# Substitutions in a minibinder against a betaproteobacterial transcriptional regulator

The starting design is a 75-residue minibinder that meets its target, a transcriptional regulator from Betaproteobacteria (possibly a single domain of it), with its first helix and first strand. All structures and outcomes here are structure-model predictions rather than measurements, and real binding may differ.

Target: MSTIEKQGELGLVRQVDKVYVPIEMIHAKKTGSAAFTLACDTSNLEDKEIYLALGIDAGYFSNIKKGKATLQVDLIADFCKIVGNTIYPEWIAYQVGYTMVMLKTEAERRAEVAEEKLRATELENRLMRELLGAKL

Starting binder: SKKEALKDLIKIARNFAKLGETPALIFKEKTPDGERYAALVFYPDGSVEVHSSDDIEDSPIADQYEKAIEIILNN

In silico complex, binder last:
Amino acid sequence: MSTIEKQGELGLVRQVDKVYVPIEMIHAKKTGSAAFTLACDTSNLEDKEIYLALGIDAGYFSNIKKGKATLQVDLIADFCKIVGNTIYPEWIAYQVGYTMVMLKTEAERRAEVAEEKLRATELENRLMRELLGAKL
Amino acid sequence: SKKEALKDLIKIARNFAKLGETPALIFKEKTPDGERYAALVFYPDGSVEVHSSDDIEDSPIADQYEKAIEIILNN
Repeated sequence: MSTIEKQGELGLVRQVDKVYVPIEMIHAKKTGSAAFTLACDTSNLEDKEIYLALGIDAGYFSNIKKGKATLQVDLIADFCKIVGNTIYPEWIAYQVGYTMVMLKTEAERRAEVAEEKLRATELENRLMRELLGAKL
Repeated sequence: SKKEALKDLIKIARNFAKLGETPALIFKEKTPDGERYAALVFYPDGSVEVHSSDDIEDSPIADQYEKAIEIILNN
């Protein structure tokens, strides 16, 4: 079956905000289904948005949440792209004594800092214009 | 088993690399002398870099490291 990794190229899945979840919360999950459910809930996507983008059956998706099935290993990276977090594979890694992290290049890190600084400056400029306008 | 779970984890890391990410799998050990670590870094071009702190030989972390490398080389 063709994977849905090409969904990002087609623009069919709405943008998902990155939400920080403390690593301790992830590690405290007792089951894979609990970690999977946390990953889904953190995305703020509806279940249908997830399983349609991933290209899996609704019944299979439901059974994963119930602990009656396990998401196929080959789908986990695509699932993380859809839900916008790596909670589930981080939990899996913890079960075998590993920590999983996604590395950024120095260029990527510097670009993120520059974008945040630009965004903050734009907000400051807008506030200044609003304050000056109120005086006038 | 733990070996099968490690095989799955490595496959997940390789699949992230195929999507253009650079995952790292890190295992650490605290000792009275400090922390020891080993890390596997999976690159989008399919290569894997291996890193370790000094003096991991004869420790449980070396065993985990060697198992992971064996899986990578055989898969």

Along binder helix 1, L9 rests against target A93 and Y98, I12 against target I76, and F16 among target A77, C80, T86, P89 and M102. Binder K11 forms a salt bridge with target D74. Binder T22, A24 and I26 make backbone hydrogen bonds with target L103, V101 and T99, pairing strand with strand. Target Y98 also meets binder L6, L25, F27 and Q64.

All substitutions are in the binder. Each candidate is made from, and compared with, the best design so far, called the parent.

## Candidate 1

For L9I+K11R+L25K, predicted target affinity is far lower than the parent's. The model cannot place this binder with confidence, so the new contacts are unknown. Binder L25 lies against target Y98 and M100 in the parent, and a lysine on that hydrophobic surface is a plausible cause, although it is not tested alone.

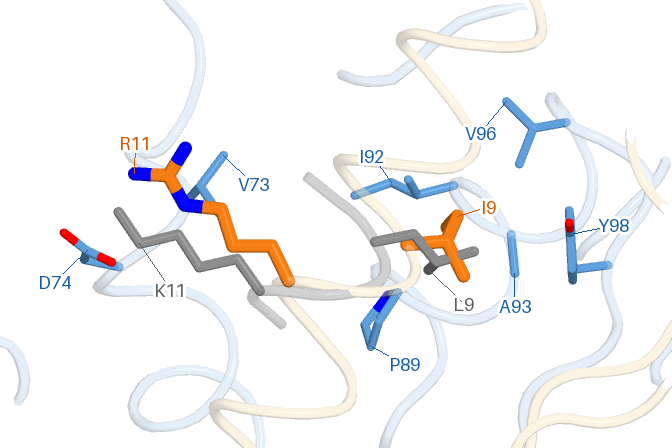
L9I and K11R, overlaid on the parent's pose near target V73, D74, A93 and Y98, with old side chains gray, new ones orange and target residues blue. Throughout, dashed lines are the polar contacts of just the one model drawn; the discussion ignores those that don't recur across predictions.

## Candidate 2

The F27M+Y37W+Q64E variant looks, in prediction, like a better binder than the parent. Binder M27 keeps the phenylalanine's contact with target Y98, while E64 gives up the glutamine's hydrogen bond and only grazes that ring. Binder W37 makes no steady contact, and I12 gains one with target I92. Flexible methionine may let the helix settle closer, but no single substitution can be credited. All three are carried forward.

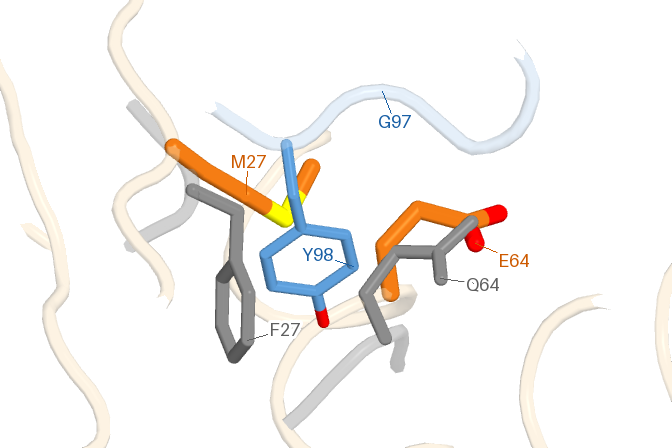
F27M and Q64E beside target G97 and Y98.

## Candidate 3

Once K11R+K28I+H51Y+S52K is made, the binder is expected to grip the target more tightly than the parent does. Binder R11 keeps the salt bridge to target D74 and now lies against that residue as well as V73, as suits arginine's broad, flat tip. Binder I28 and Y51 reach target L123 and L131, while K52 stays clear. Either the arginine or the added hydrophobic contact could contribute. This becomes the parent.

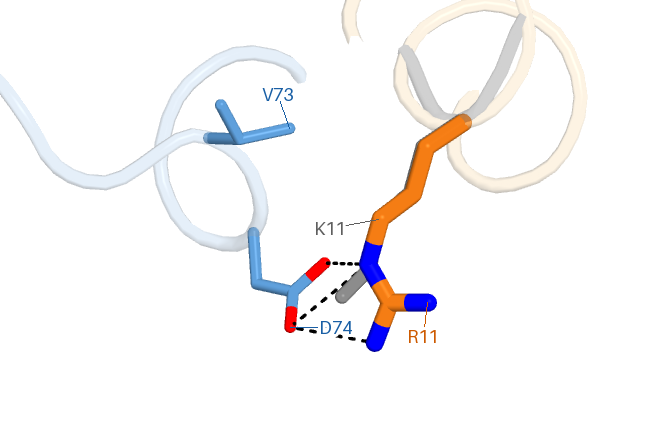
K11R with target V73 and D74, the old binder overlaid on the new pose.

## Candidate 4

By the model's reckoning, L6Q+L9F+E35Q is a much weaker binder than the parent. Binder Q6 trades hydrophobic contact with target Y98 for a hydrogen bond, and Q35 loses the parent's salt bridge to target R126. Binder F9 touches more of the target, adding P89, I92 and M100, yet the pose shifts and binder I12 leaves target I92. The ring may be too bulky for the helix to sit as before.

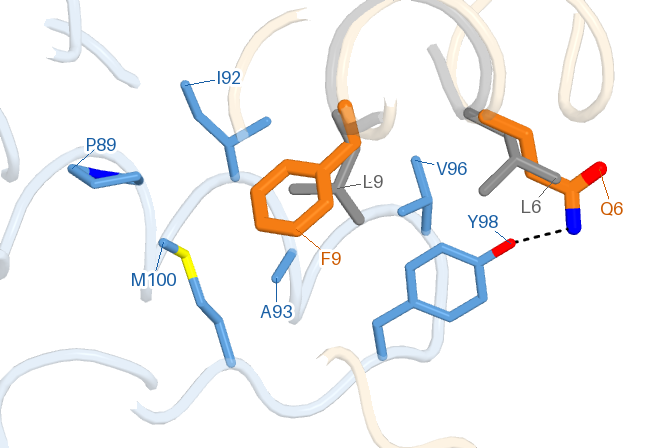
L9F and L6Q with target P89, I92, A93, V96, Y98 and M100.

## Candidate 5

The status of L19F+P23L+I26V+E64D is a predicted affinity greatly diminished versus the parent. Binder V26 keeps its backbone bond to target T99, but the shorter side chain no longer reaches V101. Binder F19 extends to target D78 and K81, L23 adds target M100, and D64 loses a marginal contact with target Y98. Binder I12 again leaves target I92. These mixed changes do not clearly explain so large a decline.

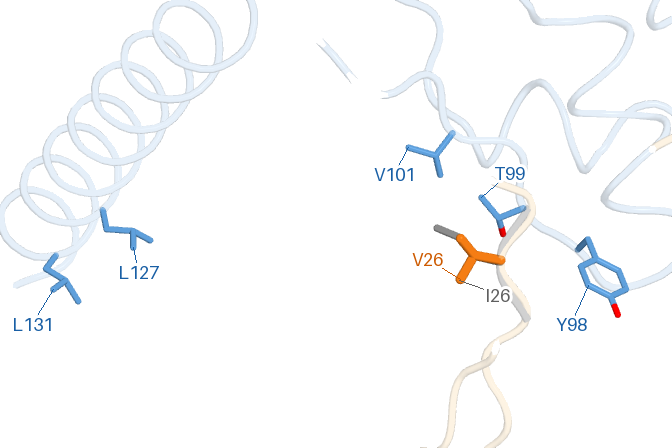
I26V with target Y98, T99, V101, L127 and L131.

## Candidate 6

A5P+L9R+F16Y+E35A is flagged for a large predicted loss of affinity. No reliable pose emerges. Proline at binder position 5 may disturb helix 1, R9 brings charge to the spot facing target A93 and Y98, and Y16 adds a hydroxyl in a largely nonpolar pocket. Binder A35 also cannot pair with target R126. Any of these could contribute.

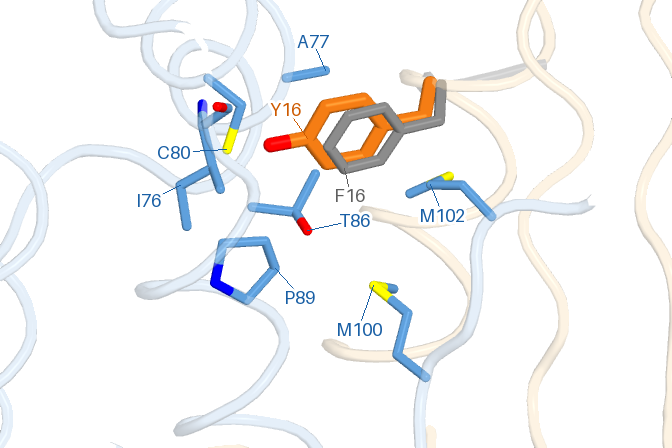
F16Y overlaid on the parent's pose, among target A77, C80, T86, P89 and M102.

## Candidate 7

For K2S+L19F+L25R+E35W, computed affinity is far below the parent's. The binder's placement is uncertain. As in candidate 1, a positive charge replaces binder L25 against target Y98 and M100, which suggests that this surface favors a nonpolar partner. Binder F19 and the loss of E35 have also appeared in poorly ranked candidates, so the cause remains open.

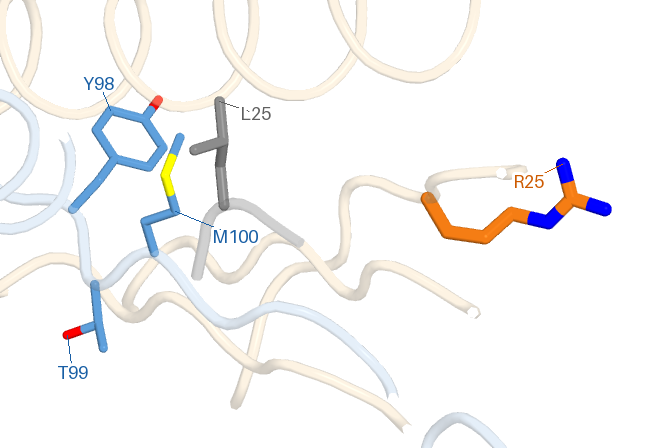
L25R overlaid on the parent's pose beside target Y98, T99 and M100.

## Candidate 8

The D8N+A24P+E35F variant looks like a much worse binder than the parent in the model. No dependable complex is predicted. Binder A24 pairs through its backbone with target V101, and proline, which lacks an amide hydrogen and fits poorly within strands, probably disrupts that pairing. Effects from N8, where aspartate touched target V73, or from removing the E35 salt bridge cannot be separated out.

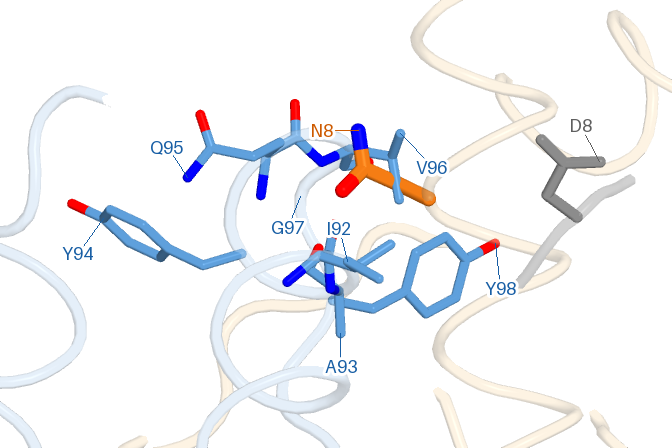
D8N overlaid on the parent's pose, with target residues I92 through Y98.

## Candidate 9

With L9Y+L25M+I26N made, the binder is predicted to hold the target far more loosely than the parent does. Binder Y9 reaches target M100 and hydrogen-bonds to its backbone, while M25 loses M100 and retains only Y98. Binder F16 and P23 also pick up target M100. Binder N26 keeps its backbone bond but loses target V101. The new contacts may not compensate for a bulky ring at position 9 and a less hydrophobic strand.

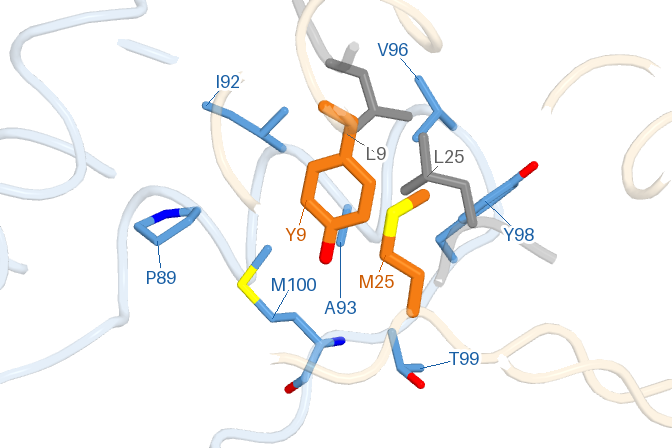
L9Y and L25M near target A93, Y98, T99 and M100.

## Candidate 10

The model rates L6M+L19Y+I26T a much weaker binder than the parent. Binder M6 still meets target Y98, and Y19 gains a hydrogen bond to target D78. Binder T26, like valine and asparagine before it, preserves the backbone bond but loses target V101, and I12 loses target I92. Isoleucine may fill position 26 better, or an aromatic at 19 may displace the helix.

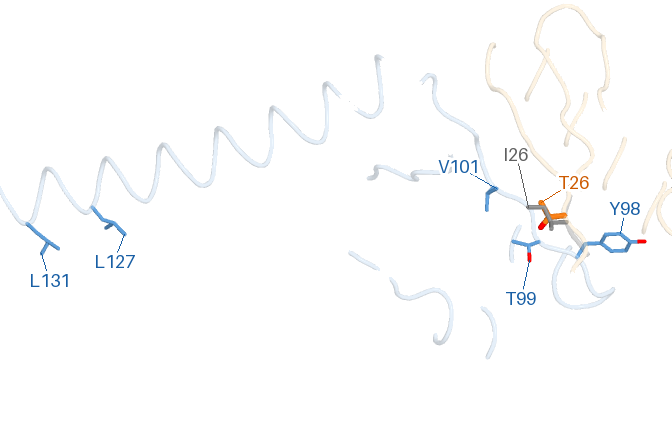
I26T with target Y98, T99, V101, L127 and L131.

## Candidate 11

The status of K30Q+A38F+K67L is a predicted affinity improved over the parent. Binder F38 reaches from strand 2 to target Y98, which alanine does not, and M27 gains target G97. Neither Q30 nor L67 makes steady contact. Fuller enclosure of the tyrosine is a plausible explanation. Binder I26 loses target V101 here too, so that contact alone is unlikely to explain the earlier declines. All three substitutions are carried forward.

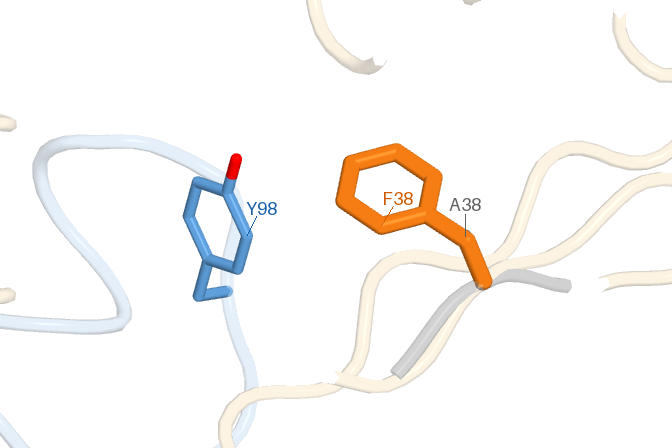
A38F beside target Y98.

## Candidate 12

R11K+W37Y+F38A is flagged for a predicted loss of affinity. All three restore starting residues. Binder A38 no longer reaches target Y98, and M27 loses target G97. Binder K11 keeps the salt bridge but lies less closely against target D74, while Y37 picks up target L127. The result is consistent with a useful role for F38, without isolating it.

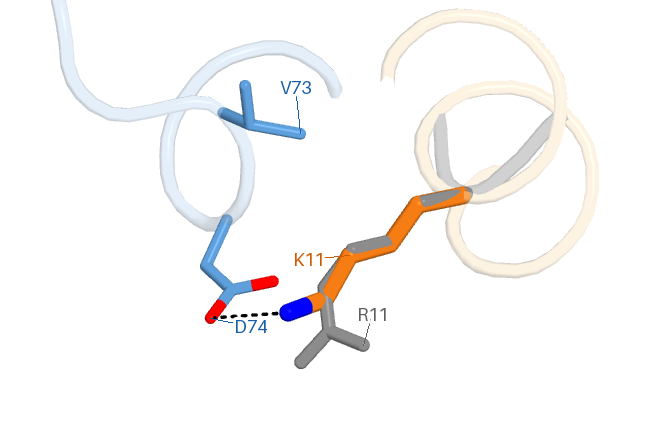
R11K with target V73 and D74, the old binder overlaid on the new pose.

## Candidate 13

For I28K+K52M+I61L+Y65L, predicted affinity is similar to the parent's. None of these binder positions makes steady target contact before or after, which fits the unchanged outcome. The contact between binder I28 and target L123 seen in candidate 3 is already absent from this parent. The parent is retained.

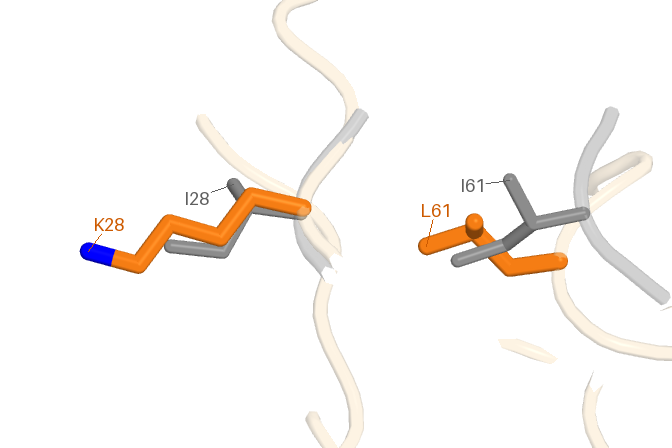
I28K and I61L, with no target residue near enough to be drawn.

## Candidate 14

The A5L+L9F+P23K variant is predicted to be a far worse binder than the parent. Binder L5 and F9 both settle against target I92 and V96, but F9 leaves Y98. Binder K23 still touches target M102. The pose shifts, and although binder K2 gains target Y98, binder L6, I12 and F16 lose target Y98, I92 and T86, respectively. As in candidate 4, added bulk appears to push helix 1 out of place.

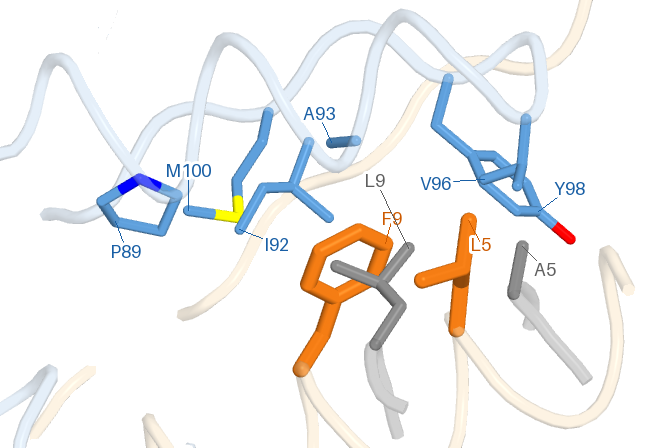
L9F and A5L near target I92, A93, V96 and Y98.

## Candidate 15

Once A5F+L6S+E21D is made, the expected grip on the target is much looser than the parent's. Binder F5 spreads over target W91, I92, Q95 and V96, while the small S6 scarcely reaches Y98. The shorter binder D21 loses the parent's salt bridge to target K81. The pose shifts, costing binder T22 its backbone bond to target L103 and F16 its contact with target P89. The new contacts seem to come at the expense of the original fit.

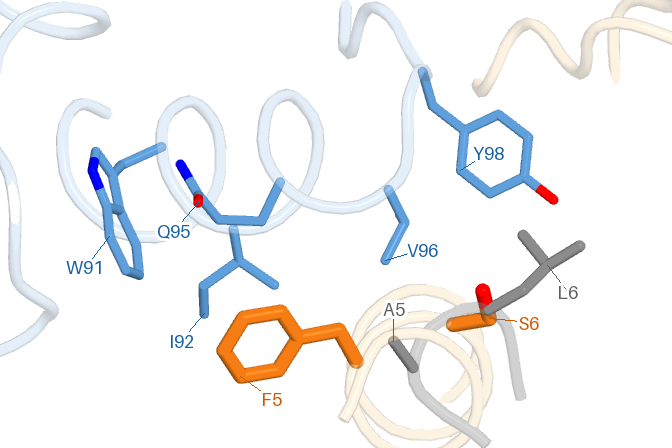
A5F and L6S with target W91, I92, Q95, V96 and Y98.

## Candidate 16

By the model's reckoning, A24Y+L25E+E64R binds far more weakly than the parent. The complex cannot be modelled with confidence. Binder E25 puts a negative charge against target Y98 and M100, so charges of both signs at this position have now accompanied loss of the pose. Binder Y24 may also crowd target L103, and the role of R64 is unknown.

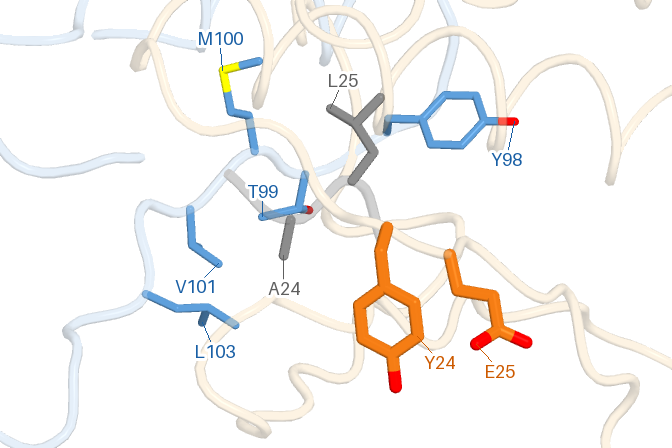
A24Y and L25E overlaid on the parent's pose, with target Y98, T99, M100, V101 and L103.

## Candidate 17

The status of L9I+R11E+F16M is a predicted affinity about level with the parent's. Binder I9 leaves target Y98 but keeps A93 and adds P89, I92 and M100. Binder M16 occupies much the same pocket as phenylalanine, exchanging target C80 for M100. Binder E11 loses the salt bridge to target D74, and N15 loses its hydrogen bond to the same residue. These polar contacts appear dispensable, unless gains elsewhere offset them. The tolerance of I9 here strengthens the suspicion of L25K in candidate 1. The parent is retained.

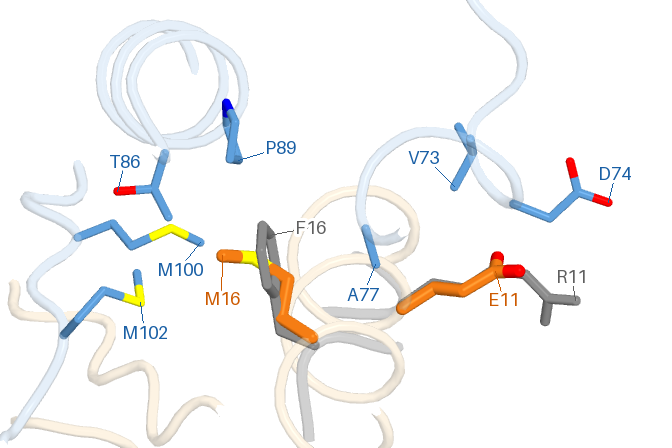
F16M and R11E with target V73, D74, A77, P89, M100 and M102, the old binder overlaid on the new pose.

## Candidate 18

L9E+A13L+L19V is flagged for a steep predicted drop in affinity. The model finds no trustworthy placement. Binder E9, like arginine earlier, would bring charge against target A93 and Y98. Binder L13 adds bulk at a position with no steady target contact, and V19 shortens the side chain facing target A77. The charge is a likely contributor, though not an isolated one.

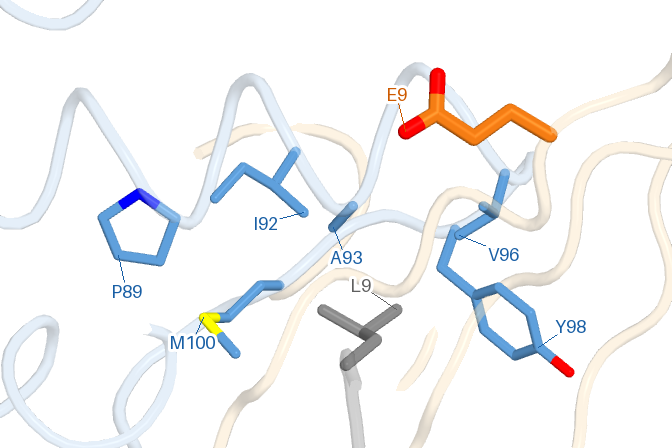
L9E overlaid on the parent's pose, near target P89, I92, A93, Y98 and M100.

## Final design and the target's preferences

The best design overall is candidate 11, which carries K11R+F27M+K28I+K30Q+Y37W+A38F+H51Y+S52K+Q64E+K67L. It has a confidently modelled interface and is predicted to bind far better than the starting design.

Final binder: SKKEALKDLIRIARNFAKLGETPALIMIEQTPDGERWFALVFYPDGSVEVYKSDDIEDSPIADEYELAIEIILNN

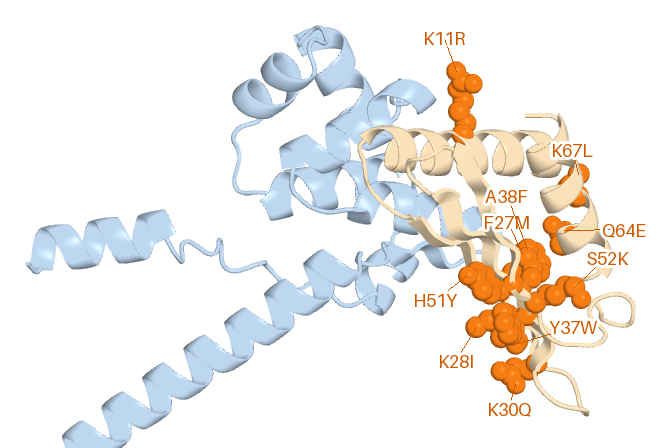
The final complex, with the target pale blue, the binder pale orange and side chains that differ from the start shown as orange spheres.

Because substitutions were always made in groups, preferences at single positions are inferences. The predictions favor a nonpolar enclosure for target Y98, formed by binder L6, L9, L25, M27 and F38. Position 9 suits a medium aliphatic side chain, leucine or isoleucine, and position 25 does best with leucine. Position 16 suits a large hydrophobic residue, phenylalanine or methionine, against target A77, T86, P89 and M102, with binder I12 and L19 supporting the helix on either side.

The predictions also favor intact backbone pairing from binder T22, A24 and I26 to target L103, V101 and T99, with alanine kept at 24 and isoleucine at 26. At the rim, binder R11 and N15 meet target D74 and binder E21 meets target K81, although the D74 contacts can be lost without a net predicted cost.

The changes to avoid, on these predictions, are charge at binder positions 9 or 25, aromatics at 9 or 19, bulk at 5, small or polar residues at 6, and proline at 5 or 24. Added contacts tend to go unrewarded when helix 1 or the paired strand moves to make them.